# An Antibody Fv on a Staphylococcal SprT-like Protein: Mutations at the Interface

The target is a SprT-like protein from Staphylococcus, and the binder is an antibody Fv with a heavy chain (HC) and a light chain (LC). Every structure and every binding outcome here is computed, read from modelled complexes and not measured at the bench. Binder residues carry a chain label and are numbered sequentially along each chain.

Target sequence: MNNQELQKLTESIAMNDFNQPFQHRVFFNKRLRTTGGRYMLESHHIEINPKQYETYGKQALIDIIKHELCHYFLHIEGKGYQHKD

Starting binder sequence: VH: DVQLQESGPSLVKPSQTLSLTCSVTGDSSRKGIWSWIRKFPGNRLEYMGYVLSRSFASYNPSLKSRISITRDTSKNQYYLDLNSVTTEDTATYYCANLTLSYWGQGTLVTVSA VL: DIVLTQSPATLSVTPGNSVSLSCRASQSISNYLHWYQQKSHESPRLLIKAASTLESGIPSRFSGSGSGTDFTLSINSVETEDFGMYFCQQFKSILLTFGGGTKLEIK

The modelled site is mostly helical. HC I33 and L52 rest against target F18, with L52 also touching target K66. HC F56 covers target D63, K66 and H67, while HC Y50 and L98 meet target C70. On the light chain, F91 contacts target L74, H75 and G78; Y32 lies against target L41, H75 and K79; and K49 sits at the edge, near target E77, G78 and G80. Each mutant below is compared with the current lead, the best design so far.

Mutant 1. The mutation is LC K49R, in the framework beside the target's 77–80 stretch. Per the model, binding moves upward relative to the starting design, and R49 is carried forward. K49 makes only slight contact with target E77, G78 and G80. R49 hydrogen-bonds to the backbone of target E77 and G78 and lies against G78 and K79. Arginine's larger, hydrogen-bond-rich head group probably suits this exposed backbone better than lysine's single amine.

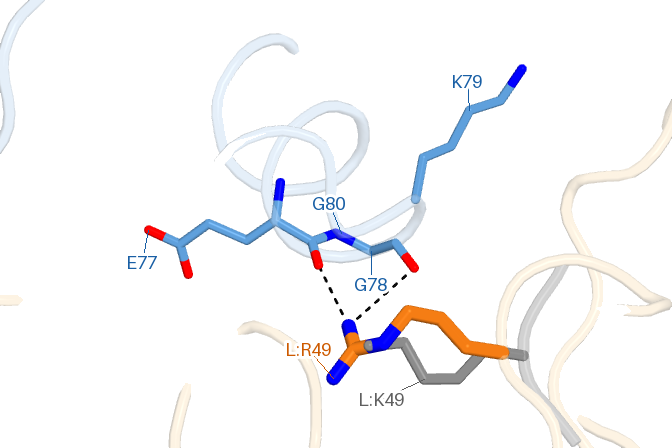
LC K49R beside target E77, G78, K79 and G80, with the old side chain in gray, the new one in orange and the target residues in blue. Only one of the repeated predictions is pictured each time, with dashes for its possible hydrogen bonds; the description keeps to bonds found in a majority of the models.

Mutant 2. Here LC I94M alters CDR-L3. The model has this mutant binding the target about as well as the current lead, which stays unchanged. I94 touches target C70, H71 and L74, and M94 touches the same three. One nonpolar side chain replaces another of similar bulk, which probably explains the small effect.

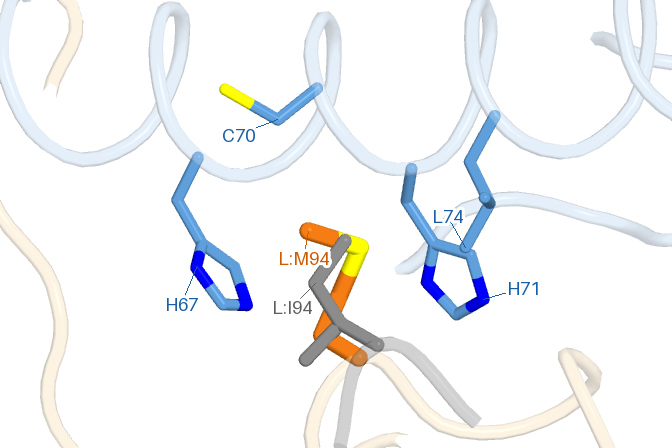
LC I94M in CDR-L3, near target H67, C70, H71 and L74.

Mutant 3. HC I33V trims a CDR-H1 side chain that faces target F18. Carrying it, the modelled complex appears more stable than the current lead, and V33 is kept. I33 touches both target F18 and C70, whereas V33 keeps only F18. The contact list alone does not account for a gain; perhaps the smaller side chain simply fits this spot with less crowding.

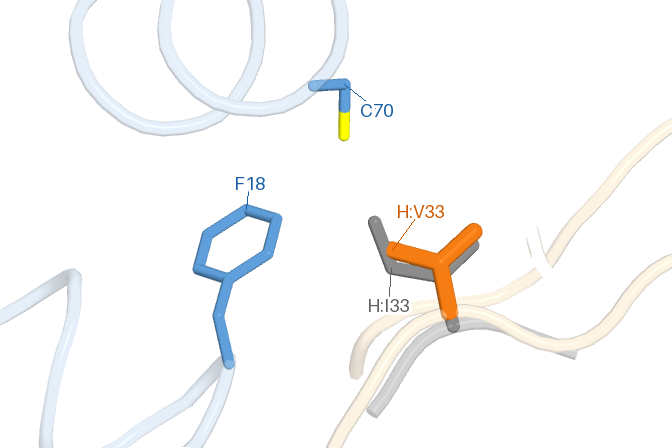
HC I33V in CDR-H1, near target F18 and C70.

Mutant 4. HC V33W places a large aromatic side chain at the same position. All told, this mutant is predicted to bind the target far more weakly, so V33 stays. W33 still meets target F18 and adds F73, but neighbouring contacts are lost: the hydrogen bond from HC K31 to the backbone of target M15, the backbone pairing of HC G32 with target D17, and the contact of HC F56 with target D63. Tryptophan is probably too bulky here, costing more around it than it gains.

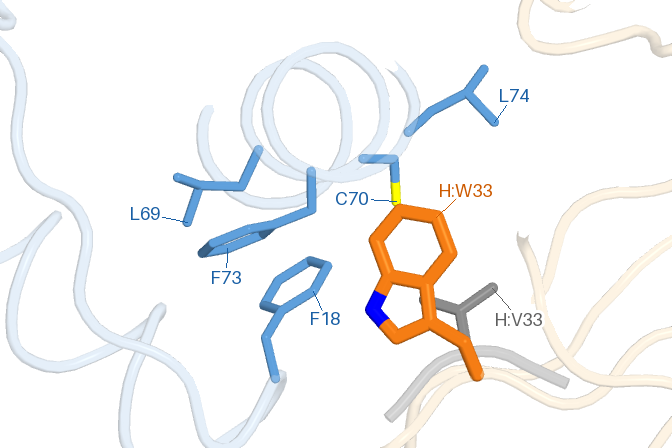
HC V33W in CDR-H1, near target F18, L69, C70, F73 and L74.

Mutant 5. Two mutations arrive together, HC S58G in CDR-H2 and LC I94M in CDR-L3. Per the model, binding moves upward, and both join the current lead. Residue 58 has no steady target contact as either serine or glycine. M94 touches target C70, H71 and L74, where I94 touches only C70 and L74, and LC Y32 gains a hydrogen bond to target H75. I94M alone makes little difference in mutant 2, but that test precedes I33V, so the gain cannot be assigned to either mutation.

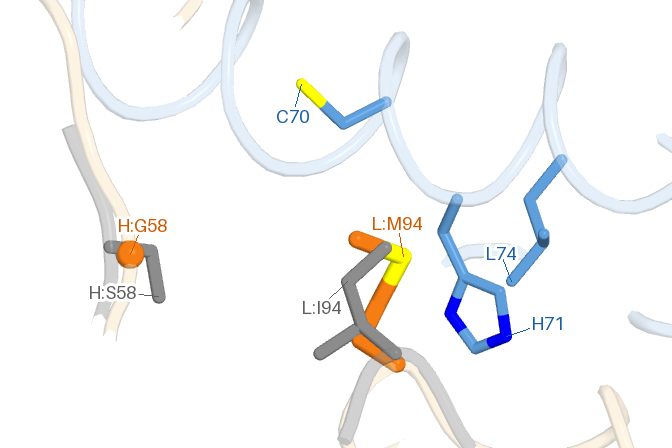
HC S58G and LC I94M, with target C70, H71 and L74 drawn.

Mutant 6. HC R54K exchanges one positive side chain for another in CDR-H2. The model predicts binding about equal to the current lead, and R54 is retained. R54 lies against target D17 and forms a salt bridge with it; K54 makes no steady target contact. That so visible a loss changes so little suggests that this salt bridge contributes little net binding in the model.

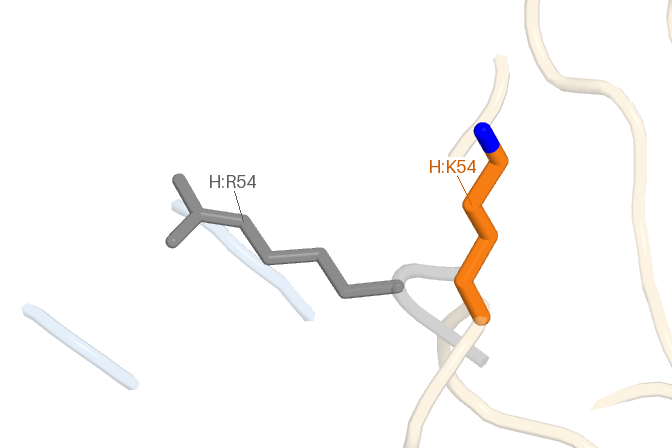
HC R54K in CDR-H2, with the old binder laid onto the new pose and no target residue close enough to be drawn.

Mutant 7. HC T99H in CDR-H3 is paired with LC Y32E in CDR-L1. The modelled complex appears less stable than the current lead, and neither mutation is kept. H99 keeps the contact with target E77 but loses G78. E32 gains a salt bridge with target K79 and keeps a hydrogen bond to H75, but loses the one to the backbone of L41. The backbone hydrogen bonds from LC F91 and K92 to target H75 also disappear. The added charge pair does not rescue the mutant, and the pairing hides which mutation does the harm.

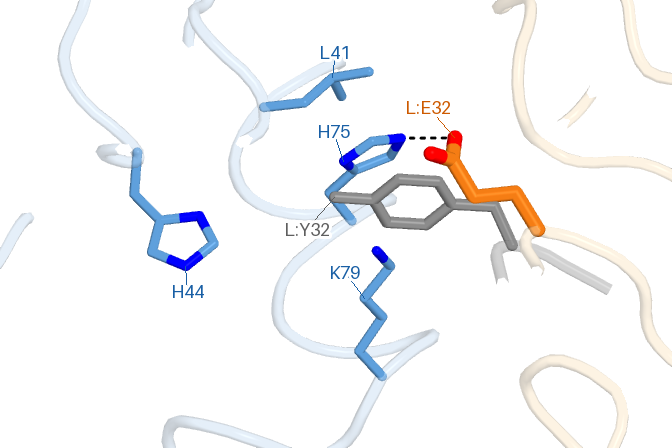
LC Y32E in CDR-L1, near target L41, H44, H75 and K79.

Mutant 8. LC A50D introduces an acid in CDR-L2, next to target K79. All told, the mutant is predicted to bind the target more weakly, and A50 remains. D50 forms a salt bridge with K79, and LC R49 gains a hydrogen bond to that residue's backbone, but LC N31 loses its own hydrogen bond to K79. The new charge pair may partly replace an interaction that K79 already had, rather than add to it.

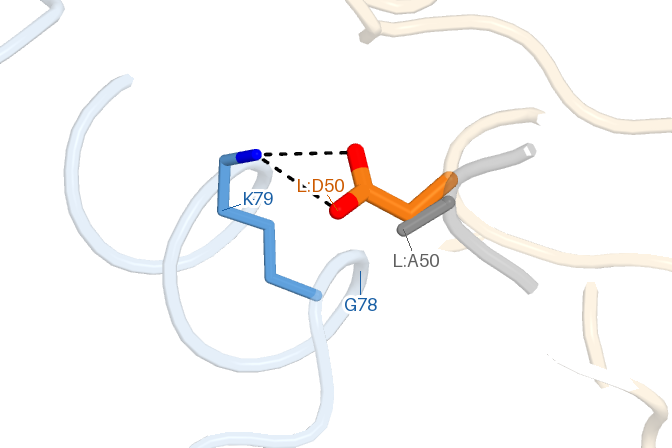
LC A50D in CDR-L2, near target G78 and K79.

Mutant 9. LC F91I removes an aromatic ring from CDR-L3. Per the model, binding moves downward, and F91 stays. F91 spans target L74, H75, G78 and K79, while I91 reaches only L74 and G78. The backbone hydrogen bond from residue 91 to H75 survives, but the one from LC Y32 to H75 does not. The likely reason is lost surface: isoleucine is smaller than phenylalanine and has no ring to lay against H75.

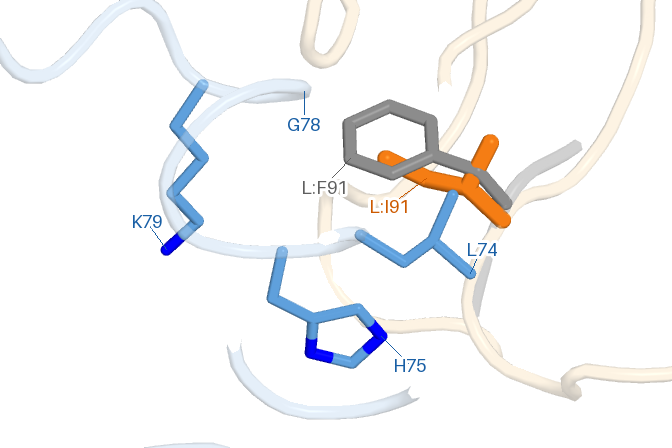
LC F91I in CDR-L3, near target L74, H75, G78 and K79.

Mutant 10. LC Y32T and LC K92H change two neighbouring light-chain loops at once. The model gives binding about the same as the current lead, which is left as it was. T32 gives up Y32's contacts with target H75 and K79, touching only L41. H92 loses the contact with L41 but keeps the backbone hydrogen bonds to target H71 and H75. Those bonds come from the main chain, which may be why the change at 92 is tolerated.

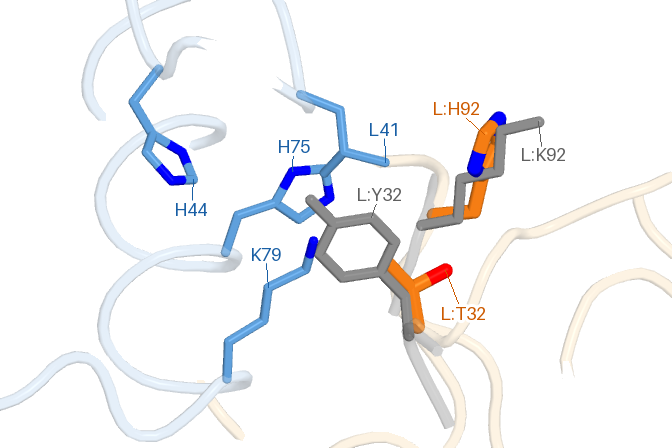
LC Y32T and LC K92H, near target L41, H44, H75 and K79.

Mutant 11. HC L52V shortens a nonpolar side chain in CDR-H2. The complex is predicted to be less stable than the current lead, and L52 is kept. L52 touches target D17, F18 and K66; V52 holds on to F18 only. LC Y32 also loses its hydrogen bond to target H75. Valine is probably too short to cover this patch.

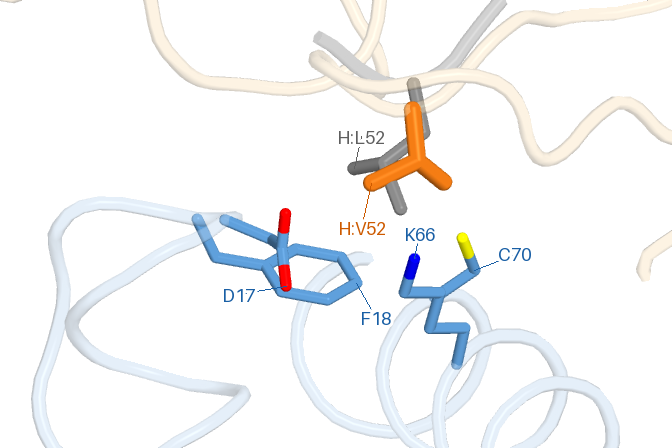
HC L52V in CDR-H2, near target D17, F18, K66 and C70.

Mutant 12. LC Y32V tests position 32 on its own. All told, the mutant is predicted to bind the target no differently, and the current lead stands. Y32 hydrogen-bonds to target H75 and to the backbone of L41, and lies against H75 and K79; V32 only grazes these residues. The tyrosine's many contacts therefore seem to add little net binding in the model.

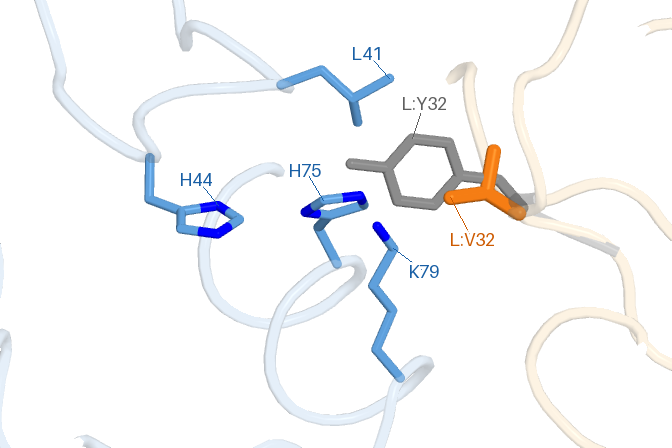
LC Y32V in CDR-L1, near target L41, H44, H75 and K79.

Mutant 13. HC Y50H and HC L98H put two histidines near target C70. Per the model, binding moves neither up nor down, and neither mutation is adopted. H50 makes only a faint contact with C70, where Y50 rests firmly against it. H98 keeps L98's contacts with target F73 and L74, and adds C70 along with a hydrogen bond to its backbone. A loss at 50 may be balanced by a gain at 98, but the pair does not separate them.

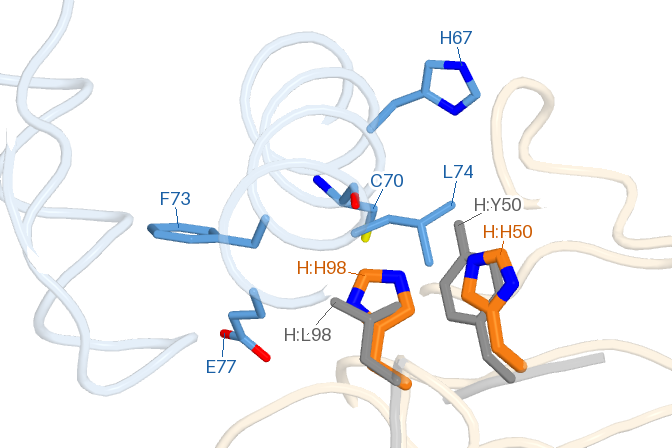
HC Y50H and HC L98H, near target H67, C70, F73, L74 and E77.

Mutant 14. LC Y32R puts a positive charge at position 32. The model has it binding the target far worse, and Y32 remains. R32 keeps the hydrogen bonds to target H75 and the backbone of L41, yet the contact with K79 goes, as do the hydrogen bond from LC N31 to K79 and backbone hydrogen bonds from LC F91 and K92. Repulsion between arginine and the like-charged K79 is a plausible cause.

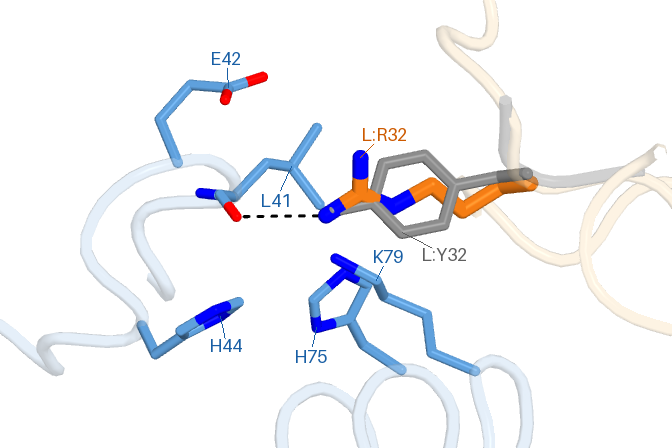
LC Y32R in CDR-L1, near target L41, E42, H44, H75 and K79.

Mutant 15. HC L52H replaces the CDR-H2 leucine with a polar ring. The modelled complex appears far less stable than the current lead, and L52 stays. H52 still touches target D17, F18 and K66, so its own contacts do not explain the drop. Nearby, HC S29 loses target N19, and the hydrogen bond of HC K31 shifts from the backbone of M15 to that of N16. Histidine's polarity may suit the surface beside F18 poorly.

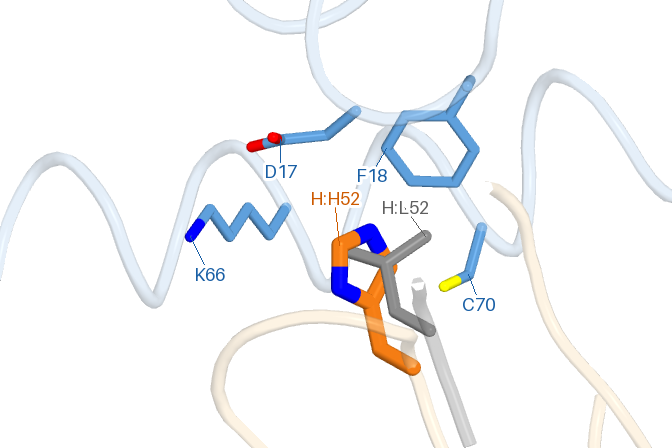
HC L52H in CDR-H2, near target D17, F18, K66 and C70.

The best design overall is mutant 5, which carries LC K49R, HC I33V, HC S58G and LC I94M. It is predicted to bind far better than the starting design.

Final binder sequence: VH: DVQLQESGPSLVKPSQTLSLTCSVTGDSSRKGVWSWIRKFPGNRLEYMGYVLSRSFAGYNPSLKSRISITRDTSKNQYYLDLNSVTTEDTATYYCANLTLSYWGQGTLVTVSA VL: DIVLTQSPATLSVTPGNSVSLSCRASQSISNYLHWYQQKSHESPRLLIRAASTLESGIPSRFSGSGSGTDFTLSINSVETEDFGMYFCQQFKSMLLTFGGGTKLEIK

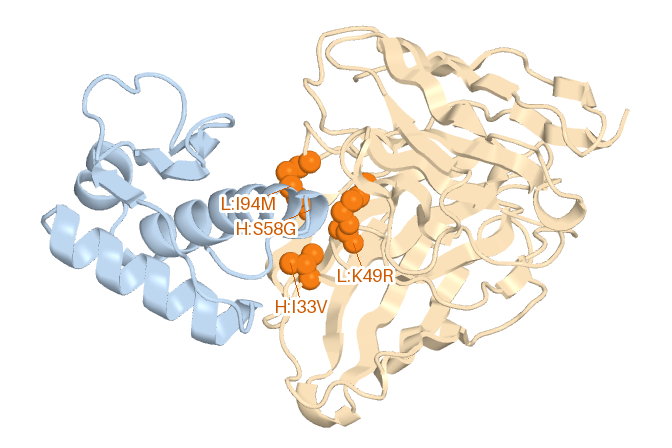
The whole final complex, with the target in pale blue, the binder in pale orange and the side chains that differ from the start as orange spheres.

What this target wants, as far as the predictions go, is a nonpolar heavy-chain surface against F18. They favor a small aliphatic side chain at HC 33, valine over isoleucine and both over tryptophan, and a full-length leucine at HC 52, where valine is too short and histidine fares worse still. On the light chain, they favor phenylalanine at 91, spanning L74 to K79, and arginine at 49, bonding to the backbone of E77 and G78. Methionine is acceptable at LC 94, though its share in the final gain is unresolved, as is that of glycine at HC 58.

Near K79, added charge deserves caution. Arginine at LC 32 is strongly disfavored, aspartate at LC 50 is unhelpful despite its salt bridge, and glutamate at LC 32 was seen only alongside HC T99H. Position 32 otherwise tolerates valine, and threonine when paired with LC K92H. The wider lesson is that a new contact or salt bridge does not by itself predict a better binder: its value depends on what the surrounding interface gives up.